How do you grip a protein surface where greasy side chains sit right beside charged ones? Covering a leucine or a valine is rewarding, but covering the arginine or aspartate next door costs energy unless it gets a partner. That is the problem posed by our target, a winged helix-turn-helix domain-containing protein from Gammaproteobacteria.

Target sequence: MKILLVEDDAMLGASLKAALEKDYHTVDWENRGDKVNQRLPGGAYDLLILDLGLPGKDGMSILTEARRAGQVLPVLILTARDSLDDRVRGLDAGADDYLLKPFDLEELSARIRALGRRRTTQAATTLSHGALSLEPATGIVRFAGKAISLSRREFMLLEVLVKRPGQIFTRQQLEESLYGWDDDIGSNTVEVHVHHLRKKLDNRVITTVRGLGYRLGDAL

Starting nanobody: EVQLQASGGGLVQPGGSLRLSCAASGIVSSIRRVSWYRQAPGKQREVVATITDGGLALYQDSVEGRFTISRDMAKNTVYLQMNSLKPEDTAVYFCNAYTLIPEPKEYWGQGTQVTVSS

Predicted structure:
Amino acid sequence: MKILLVEDDAMLGASLKAALEKDYHTVDWENRGDKVNQRLPGGAYDLLILDLGLPGKDGMSILTEARRAGQVLPVLILTARDSLDDRVRGLDAGADDYLLKPFDLEELSARIRALGRRRTTQAATTLSHGALSLEPATGIVRFAGKAISLSRREFMLLEVLVKRPGQIFTRQQLEESLYGWDDDIGSNTVEVHVHHLRKKLDNRVITTVRGLGYRLGDAL
Amino acid sequence: EVQLQASGGGLVQPGGSLRLSCAASGIVSSIRRVSWYRQAPGKQREVVATITDGGLALYQDSVEGRFTISRDMAKNTVYLQMNSLKPEDTAVYFCNAYTLIPEPKEYWGQGTQVTVSS
Repeated sequence: MKILLVEDDAMLGASLKAALEKDYHTVDWENRGDKVNQRLPGGAYDLLILDLGLPGKDGMSILTEARRAGQVLPVLILTARDSLDDRVRGLDAGADDYLLKPFDLEELSARIRALGRRRTTQAATTLSHGALSLEPATGIVRFAGKAISLSRREFMLLEVLVKRPGQIFTRQQLEESLYGWDDDIGSNTVEVHVHHLRKKLDNRVITTVRGLGYRLGDAL
Repeated sequence: EVQLQASGGGLVQPGGSLRLSCAASGIVSSIRRVSWYRQAPGKQREVVATITDGGLALYQDSVEGRFTISRDMAKNTVYLQMNSLKPEDTAVYFCNAYTLIPEPKEYWGQGTQVTVSS
């Protein structure tokens, strides 16, 4: 998923970003509340993680404004406020879940998985297309019955395509799914990942649509 | 529009149990959470338990471990199982539902009296 993380604490924010990226998420980390609502339009994110105790704009106000603007993405709030009344106010402002600080990263991951299930019709834990199968929760990939080892970026790219068979993704759309603000792409271009996927799986796994981008191959 | 019908109150001895029900009707798909509130004589109404549309259950500290909130999705009903009841749990209990869209709105059921006395 592509996640907007709003957390002003430098140690916590860095730890959360690293943990989420290890779990195959793309993370943009914002440390100020006053920029959050300008970043949400256009469906840029699949999940908002919002610390309520931000400098600048109040976290409750950020969430209320986002919901009034029509934003429907899942929201997980992080809070030190532990009274039931405070938690209900956060949920009423539009949060889908909360996590009381301090928390461990496994608890965070479990809540993110639960929120991901609510936003998808995933009855199956496996994405399949022809000879290809992916398990997003485990990172397991099979092609023609054989387990295939993919890099994190290769898996993420393949998952984007398999989730929407037949959709053409521009190079820029794929980059935005794979890399956040702070990522240096360098020599790790989408083209390099497509090349490696074709080599590891099959030349027909990804179709280049000249002048437009890439899509999942039909003849697998 | 949401309508709530609360039931299940009564008189019980200390240490006893009751189960409250909150049946929802109308446009129930818009409900974000259902809460149970209580109001004792001379006191302000307070939230004691909440369950979200995602199944997250939350409790006030004074009832945690004794009360369990749950829902039956097929019946659109939220339950409050109250165990190990104490005289300080005596109150009128209200269910409350919240919707965010198209506008933030709360809906209240009628109160049901819970009395814990010997």

Nothing here comes from an assay: the structures and all changes in binding are a model's predictions. Numbering runs sequentially along each chain, with no antibody scheme.

At the start, the nanobody's framework V47 and CDR2 residues T50, L56 and L58 cover the target's L84, D85, V88 and Y98. CDR1 supplies R32 and R33, and CDR3 supplies its own Y98 and L100. Each design mutates the baseline, our best sequence so far.

## Design 1

Let's talk about E106Y. It is predicted to hurt binding. This CDR3 glutamate sits near the target's D92, so removing its charge looks sensible. But the model cannot place the mutant reliably, and the contacts don't explain the loss.

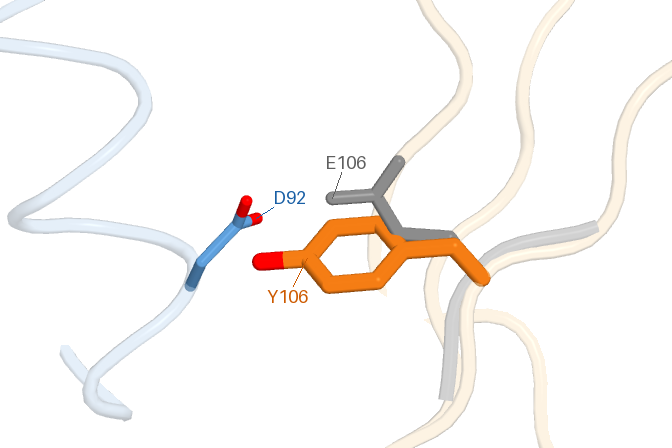
E106Y, overlaid on the baseline pose near target D92, with the old side chain gray, the new one orange and target residues blue. Dashes in these pictures mark polar contacts in a single prediction; only those that persist from model to model count as bonds in the text.

## Design 2

The model's verdict on R33I, G54S, L58F and L100V: severely impaired binding, with no dependable pose. The binder's R33 touches target V88 and forms a salt bridge with D92. Isoleucine cannot pair with that charge, a plausible cost, though three other positions change too.

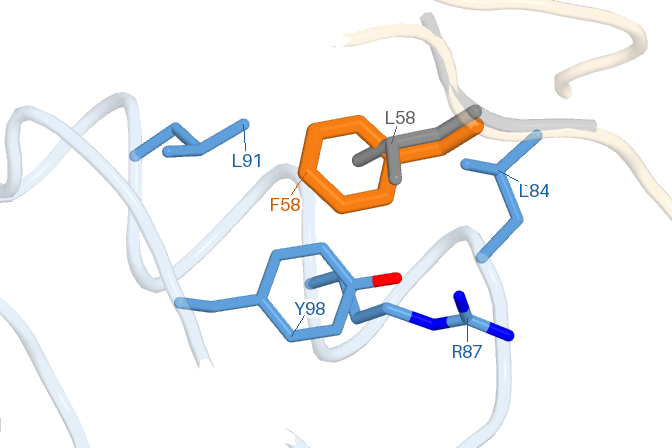
L58F, overlaid on the baseline pose, with target L84, R87, L91 and Y98.

## Design 3

With R33Y, G54E, Y59E and L100F, the predicted interaction is badly undermined. The pose is uncertain. Again the salt bridge to target D92 has to go, and CDR2 gains two acids where it only grazed target R118 and L84. We can't apportion the blame.

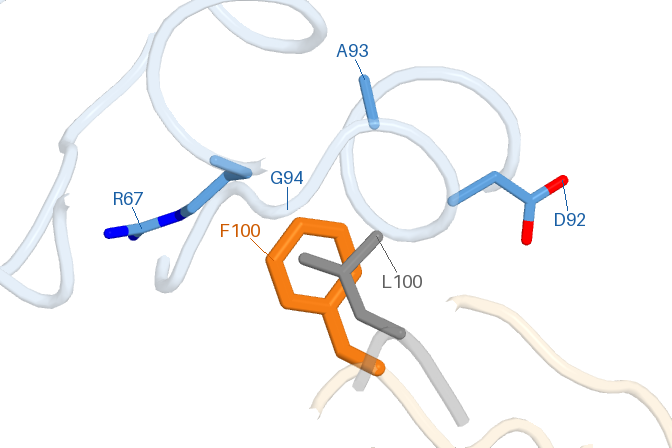
L100F with target R67, D92, A93 and G94.

## Design 4

The T52V, D53L, G54E and Y59F mutant is expected to bind less avidly than the baseline. These CDR2 positions touch the target lightly or not at all. Glutamate might in principle pair with target R118, but no reliable pose emerges, and the cause stays open.

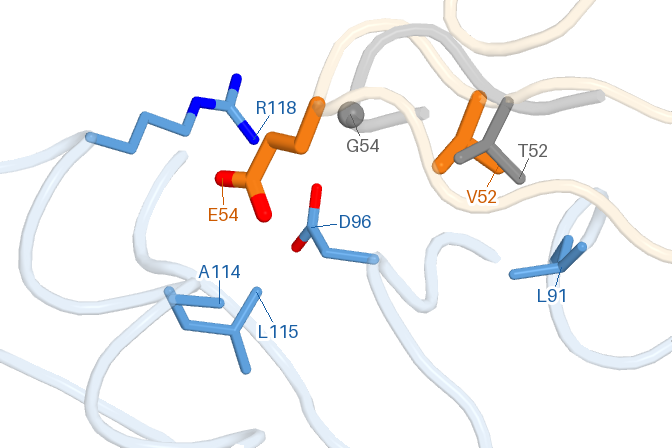
G54E and T52V with target L91, D96 and R118.

## Design 5

Next come D53S, Y98R, L100F and E103D, and the result is a looser binder in the model, without a settled pose. Binder positions 53 and 103 have no steady contacts. The binder's Y98, however, lies against target D92 and hydrogen-bonds to its backbone. Arginine offers a complementary charge but may lose the ring's fit.

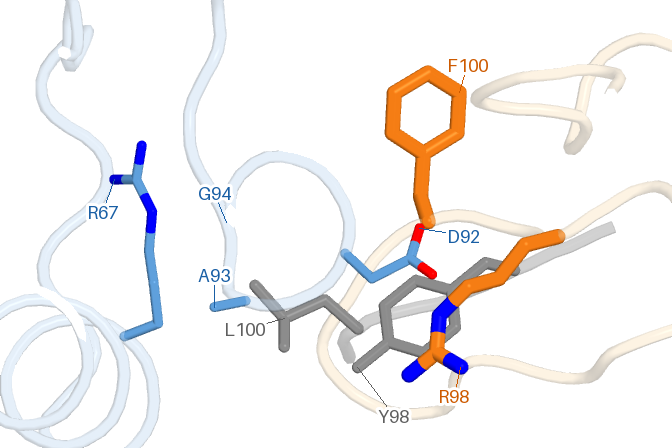
Binder mutations Y98R and L100F with target R67, D92 and G94.

## Design 6

Let's talk about R32L, R33K, G54A and L100V. They are predicted to hurt binding badly, and the placement is unclear. The binder's R32 rests on target G94 and hydrogen-bonds to the backbone of A95, something a leucine side chain cannot do. Lysine keeps the charge at 33, but that doesn't save this combination.

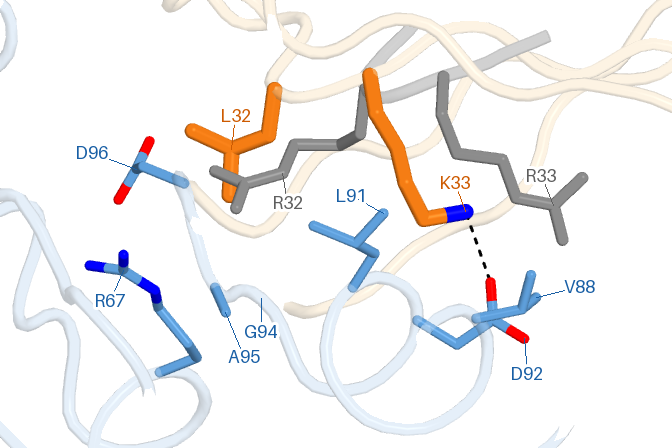
R32L and R33K with target V88, D92, G94 and A95.

## Design 7

Model output for R33S, D53F, L56K and L58I: greatly impaired binding and an unresolved pose. Serine is short and neutral, a poor substitute for arginine opposite target D92. Both binder leucines lying against the target's Y98 also change, so two parts of the interface may suffer together.

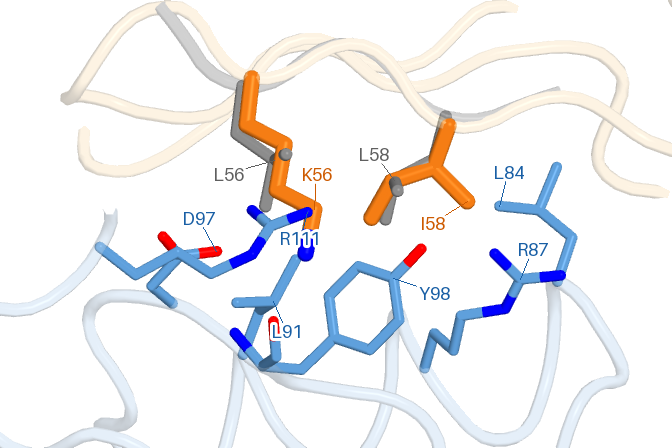
L58I and L56K, overlaid on the baseline pose, with target L84, R87 and Y98.

## Design 8

Owing to T50K, L56A, Y59H and L100F together, the computed interaction is much weakened. The binder's T50 sits against target V88, an awkward place for a long, charged lysine, while alanine at 56 offers less surface to target Y98. Without a trustworthy pose, these remain inferences.

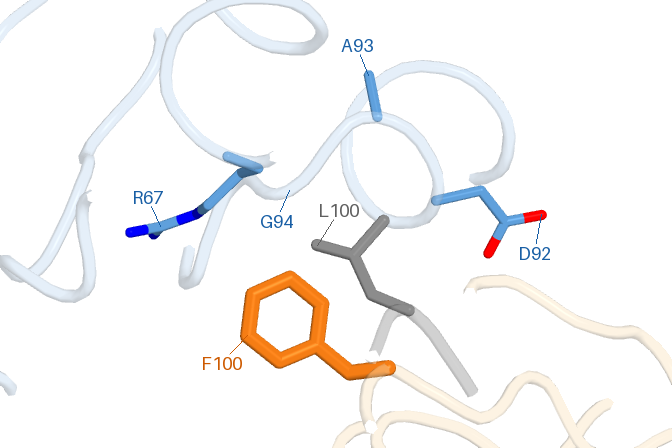
L100F, overlaid on the baseline pose, with target R67, D92 and G94.

## Design 9

The I101Y mutant is predicted to bind about as well as the baseline. In CDR3, isoleucine makes no steady contact, while tyrosine brushes target R67, Q71 and V72. Meanwhile, the neighboring L100 loses its contact with R67. Gain and loss may cancel, and we keep the starting sequence.

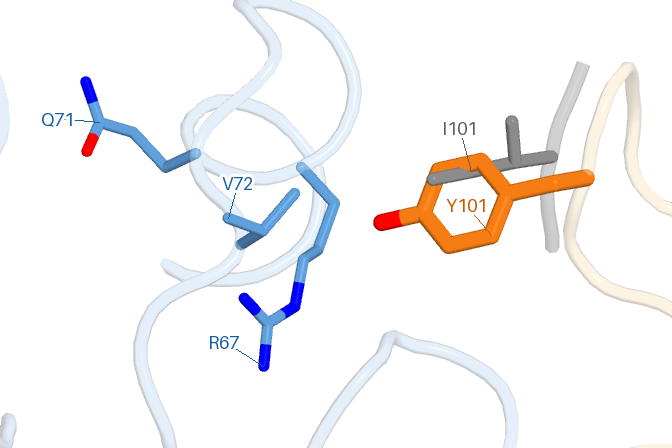
I101Y with target R67, Q71 and V72.

## Design 10

Now we evaluate D53N, L56Y, Y59F and L100H, and the modelled binder is far looser, with no clear docking position. The leucines at 56 and 100 lie against target Y98 and R67, respectively. Rigid, more polar rings may fit less well there, though neither is tested alone.

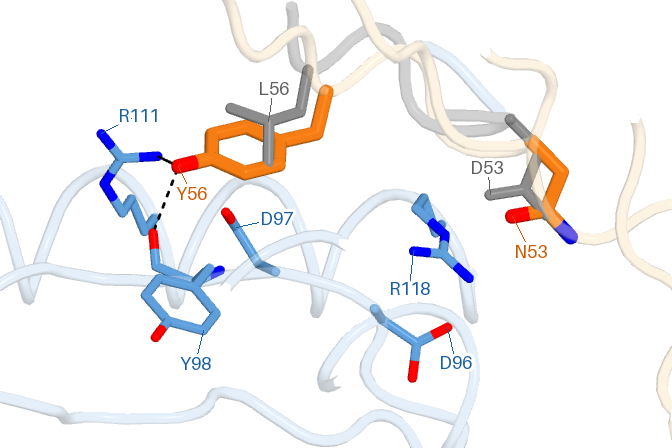
L56Y and D53N with target D97, Y98 and R118.

## Design 11

Let's talk about G54R, L56F, L58I and L100V. They hurt predicted binding severely, leaving the pose in doubt. Three binder leucines, facing target Y98, L84 and R67, stay hydrophobic but change shape, so greasiness alone may not be enough. The new arginine near target R118 could also contribute.

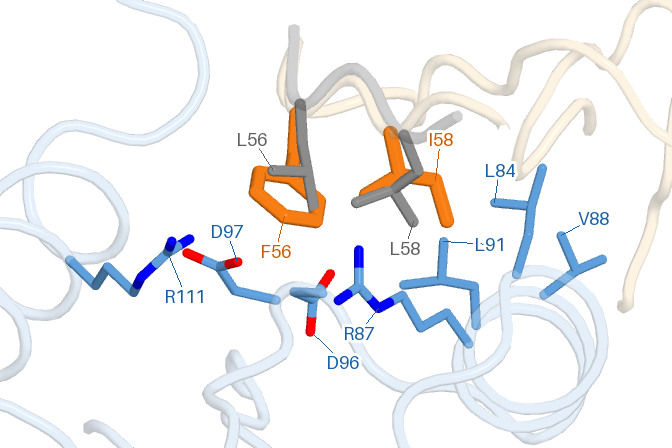
L58I and L56F with target L84, R87, L91 and D97.

## Design 12

Model output for R33H: impaired binding. Here we finally see position 33 alone. Histidine is shorter than arginine and mostly neutral, so it probably cannot maintain the salt bridge to target D92. The new pose is too uncertain to check, but every replacement tried here has come with a predicted loss.

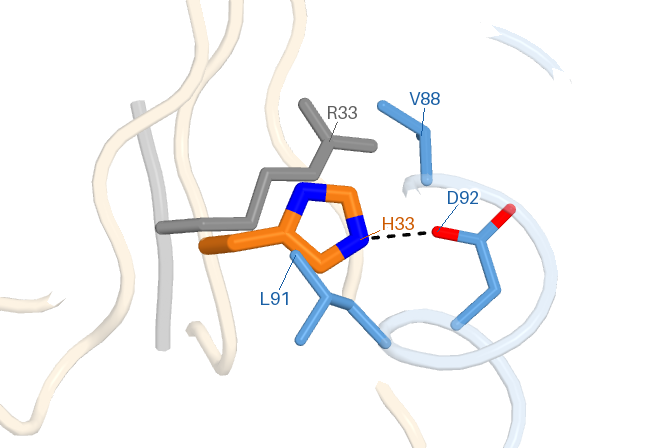
R33H with target V88, L91 and D92.

## Design 13

Due to L58D, the predicted interaction is reinforced. Leucine at this CDR2 position lies against target L84 and Y98. Aspartate keeps both contacts, adds a salt bridge to R87 and hydrogen-bonds to that same tyrosine. What looks like a greasy spot has polar partners, which probably explains the gain, since leucine, phenylalanine and isoleucine cannot satisfy them. This becomes our baseline.

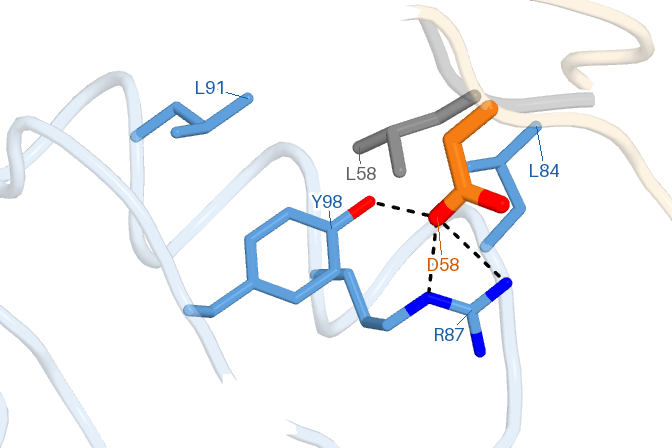
L58D with target L84, R87, L91 and Y98.

## Design 14

The G54D, Y59V, Y98N and L100S mutant should, by the model, bind far less avidly than the baseline. D54 forms a salt bridge with target R118 but also approaches the like-charged D97, and V59 only skims the surface, as tyrosine did. In CDR3, N98 loses the hydrogen bond to target D92, and S100 lets go of R67.

The pose shifts. The binder's R32 trades its backbone hydrogen bonds to G94 and A95 for contact with the positive R118, and its R33 moves from V88 to L91. One new salt bridge apparently cannot pay for all that.

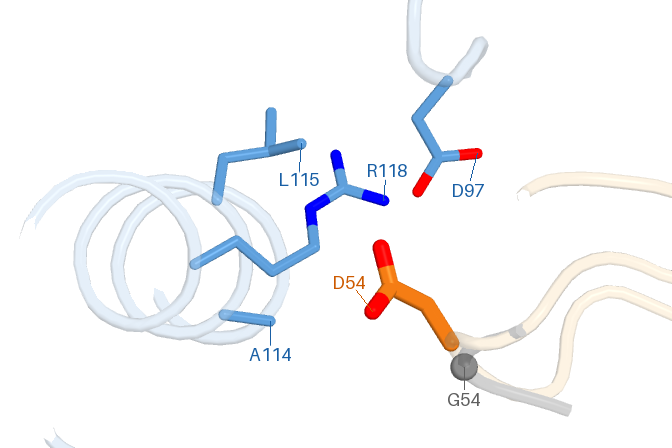
G54D, with the old binder overlaid on the new pose, near target D97 and R118.

## Design 15

Next we evaluate T50V, G54K, A57I and I101Y, and the result is predicted to bind more tightly than the baseline. Valine keeps threonine's contact with target V88 while swapping a hydroxyl for a methyl, a natural match. K54 lies along target R118 despite their like charges. Position 57 still has no steady contact, and Y101 grazes target R67 and Q71.

I101Y made little difference alone in the starting sequence, and the others are never isolated, so the credit is shared. All four carry forward.

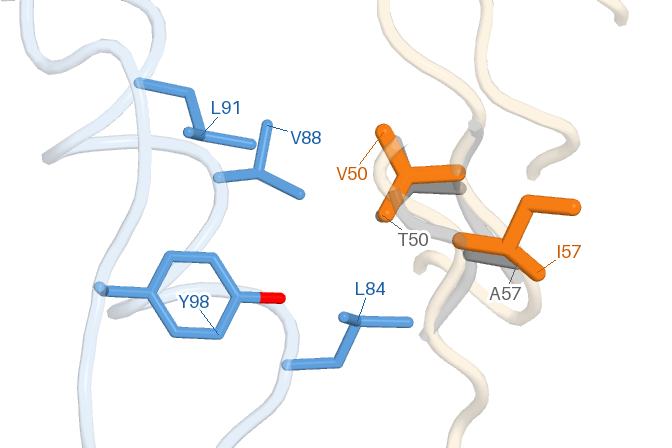
T50V and A57I with target L84, V88, L91 and Y98.

## Design 16

Let's talk about V50T, K54G, D58L and Y101M. They are predicted to hurt binding badly, and no firm pose survives. Three are reversions. Leucine at 58 cannot make the polar bonds to target R87 and Y98, glycine has no side chain to lay along R118, and threonine returns a hydroxyl beside V88. Methionine's part is unclear. The baseline stands.

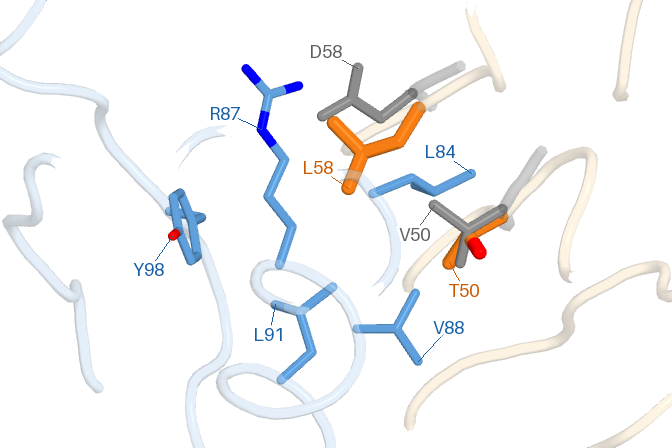
D58L and V50T with target L84, R87, V88 and Y98.

## What this target wants

The best sequence is design 15, carrying T50V, G54K, A57I, L58D and I101Y. It is predicted to bind far better than the start, with moderate confidence in the interface.

Final nanobody: EVQLQASGGGLVQPGGSLRLSCAASGIVSSIRRVSWYRQAPGKQREVVAVITDKGLIDYQDSVEGRFTISRDMAKNTVYLQMNSLKPEDTAVYFCNAYTLYPEPKEYWGQGTQVTVSS

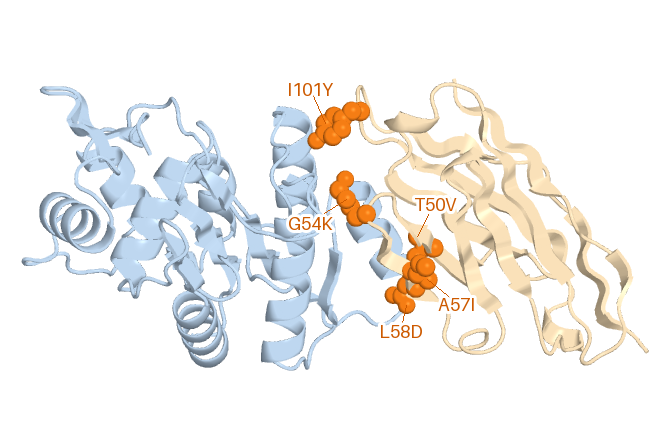
The final complex, with the target pale blue, the binder pale orange and side chains that differ from the start as orange spheres.

The predictions most clearly favor two charge pairs: an aspartate at binder position 58, meeting target R87 and Y98, and an arginine at 33, meeting D92. Single mutations support both.

More tentatively, they favor keeping the binder's R32, which finally binds the backbone of target G94 and A95 and pairs with D96, and the binder's Y98 against D92. Aliphatic side chains fill in the rest: V47 on target L84 and D85, V50 on V88, L56 on D97 and Y98, and L100 on R67.

They argue against replacing R33, leaving position 58 purely hydrophobic, or changing several established contacts at once. They also warn against judging a charge in isolation: removing E106 near target D92 lowers predicted binding, while the best design tolerates K54 beside target R118.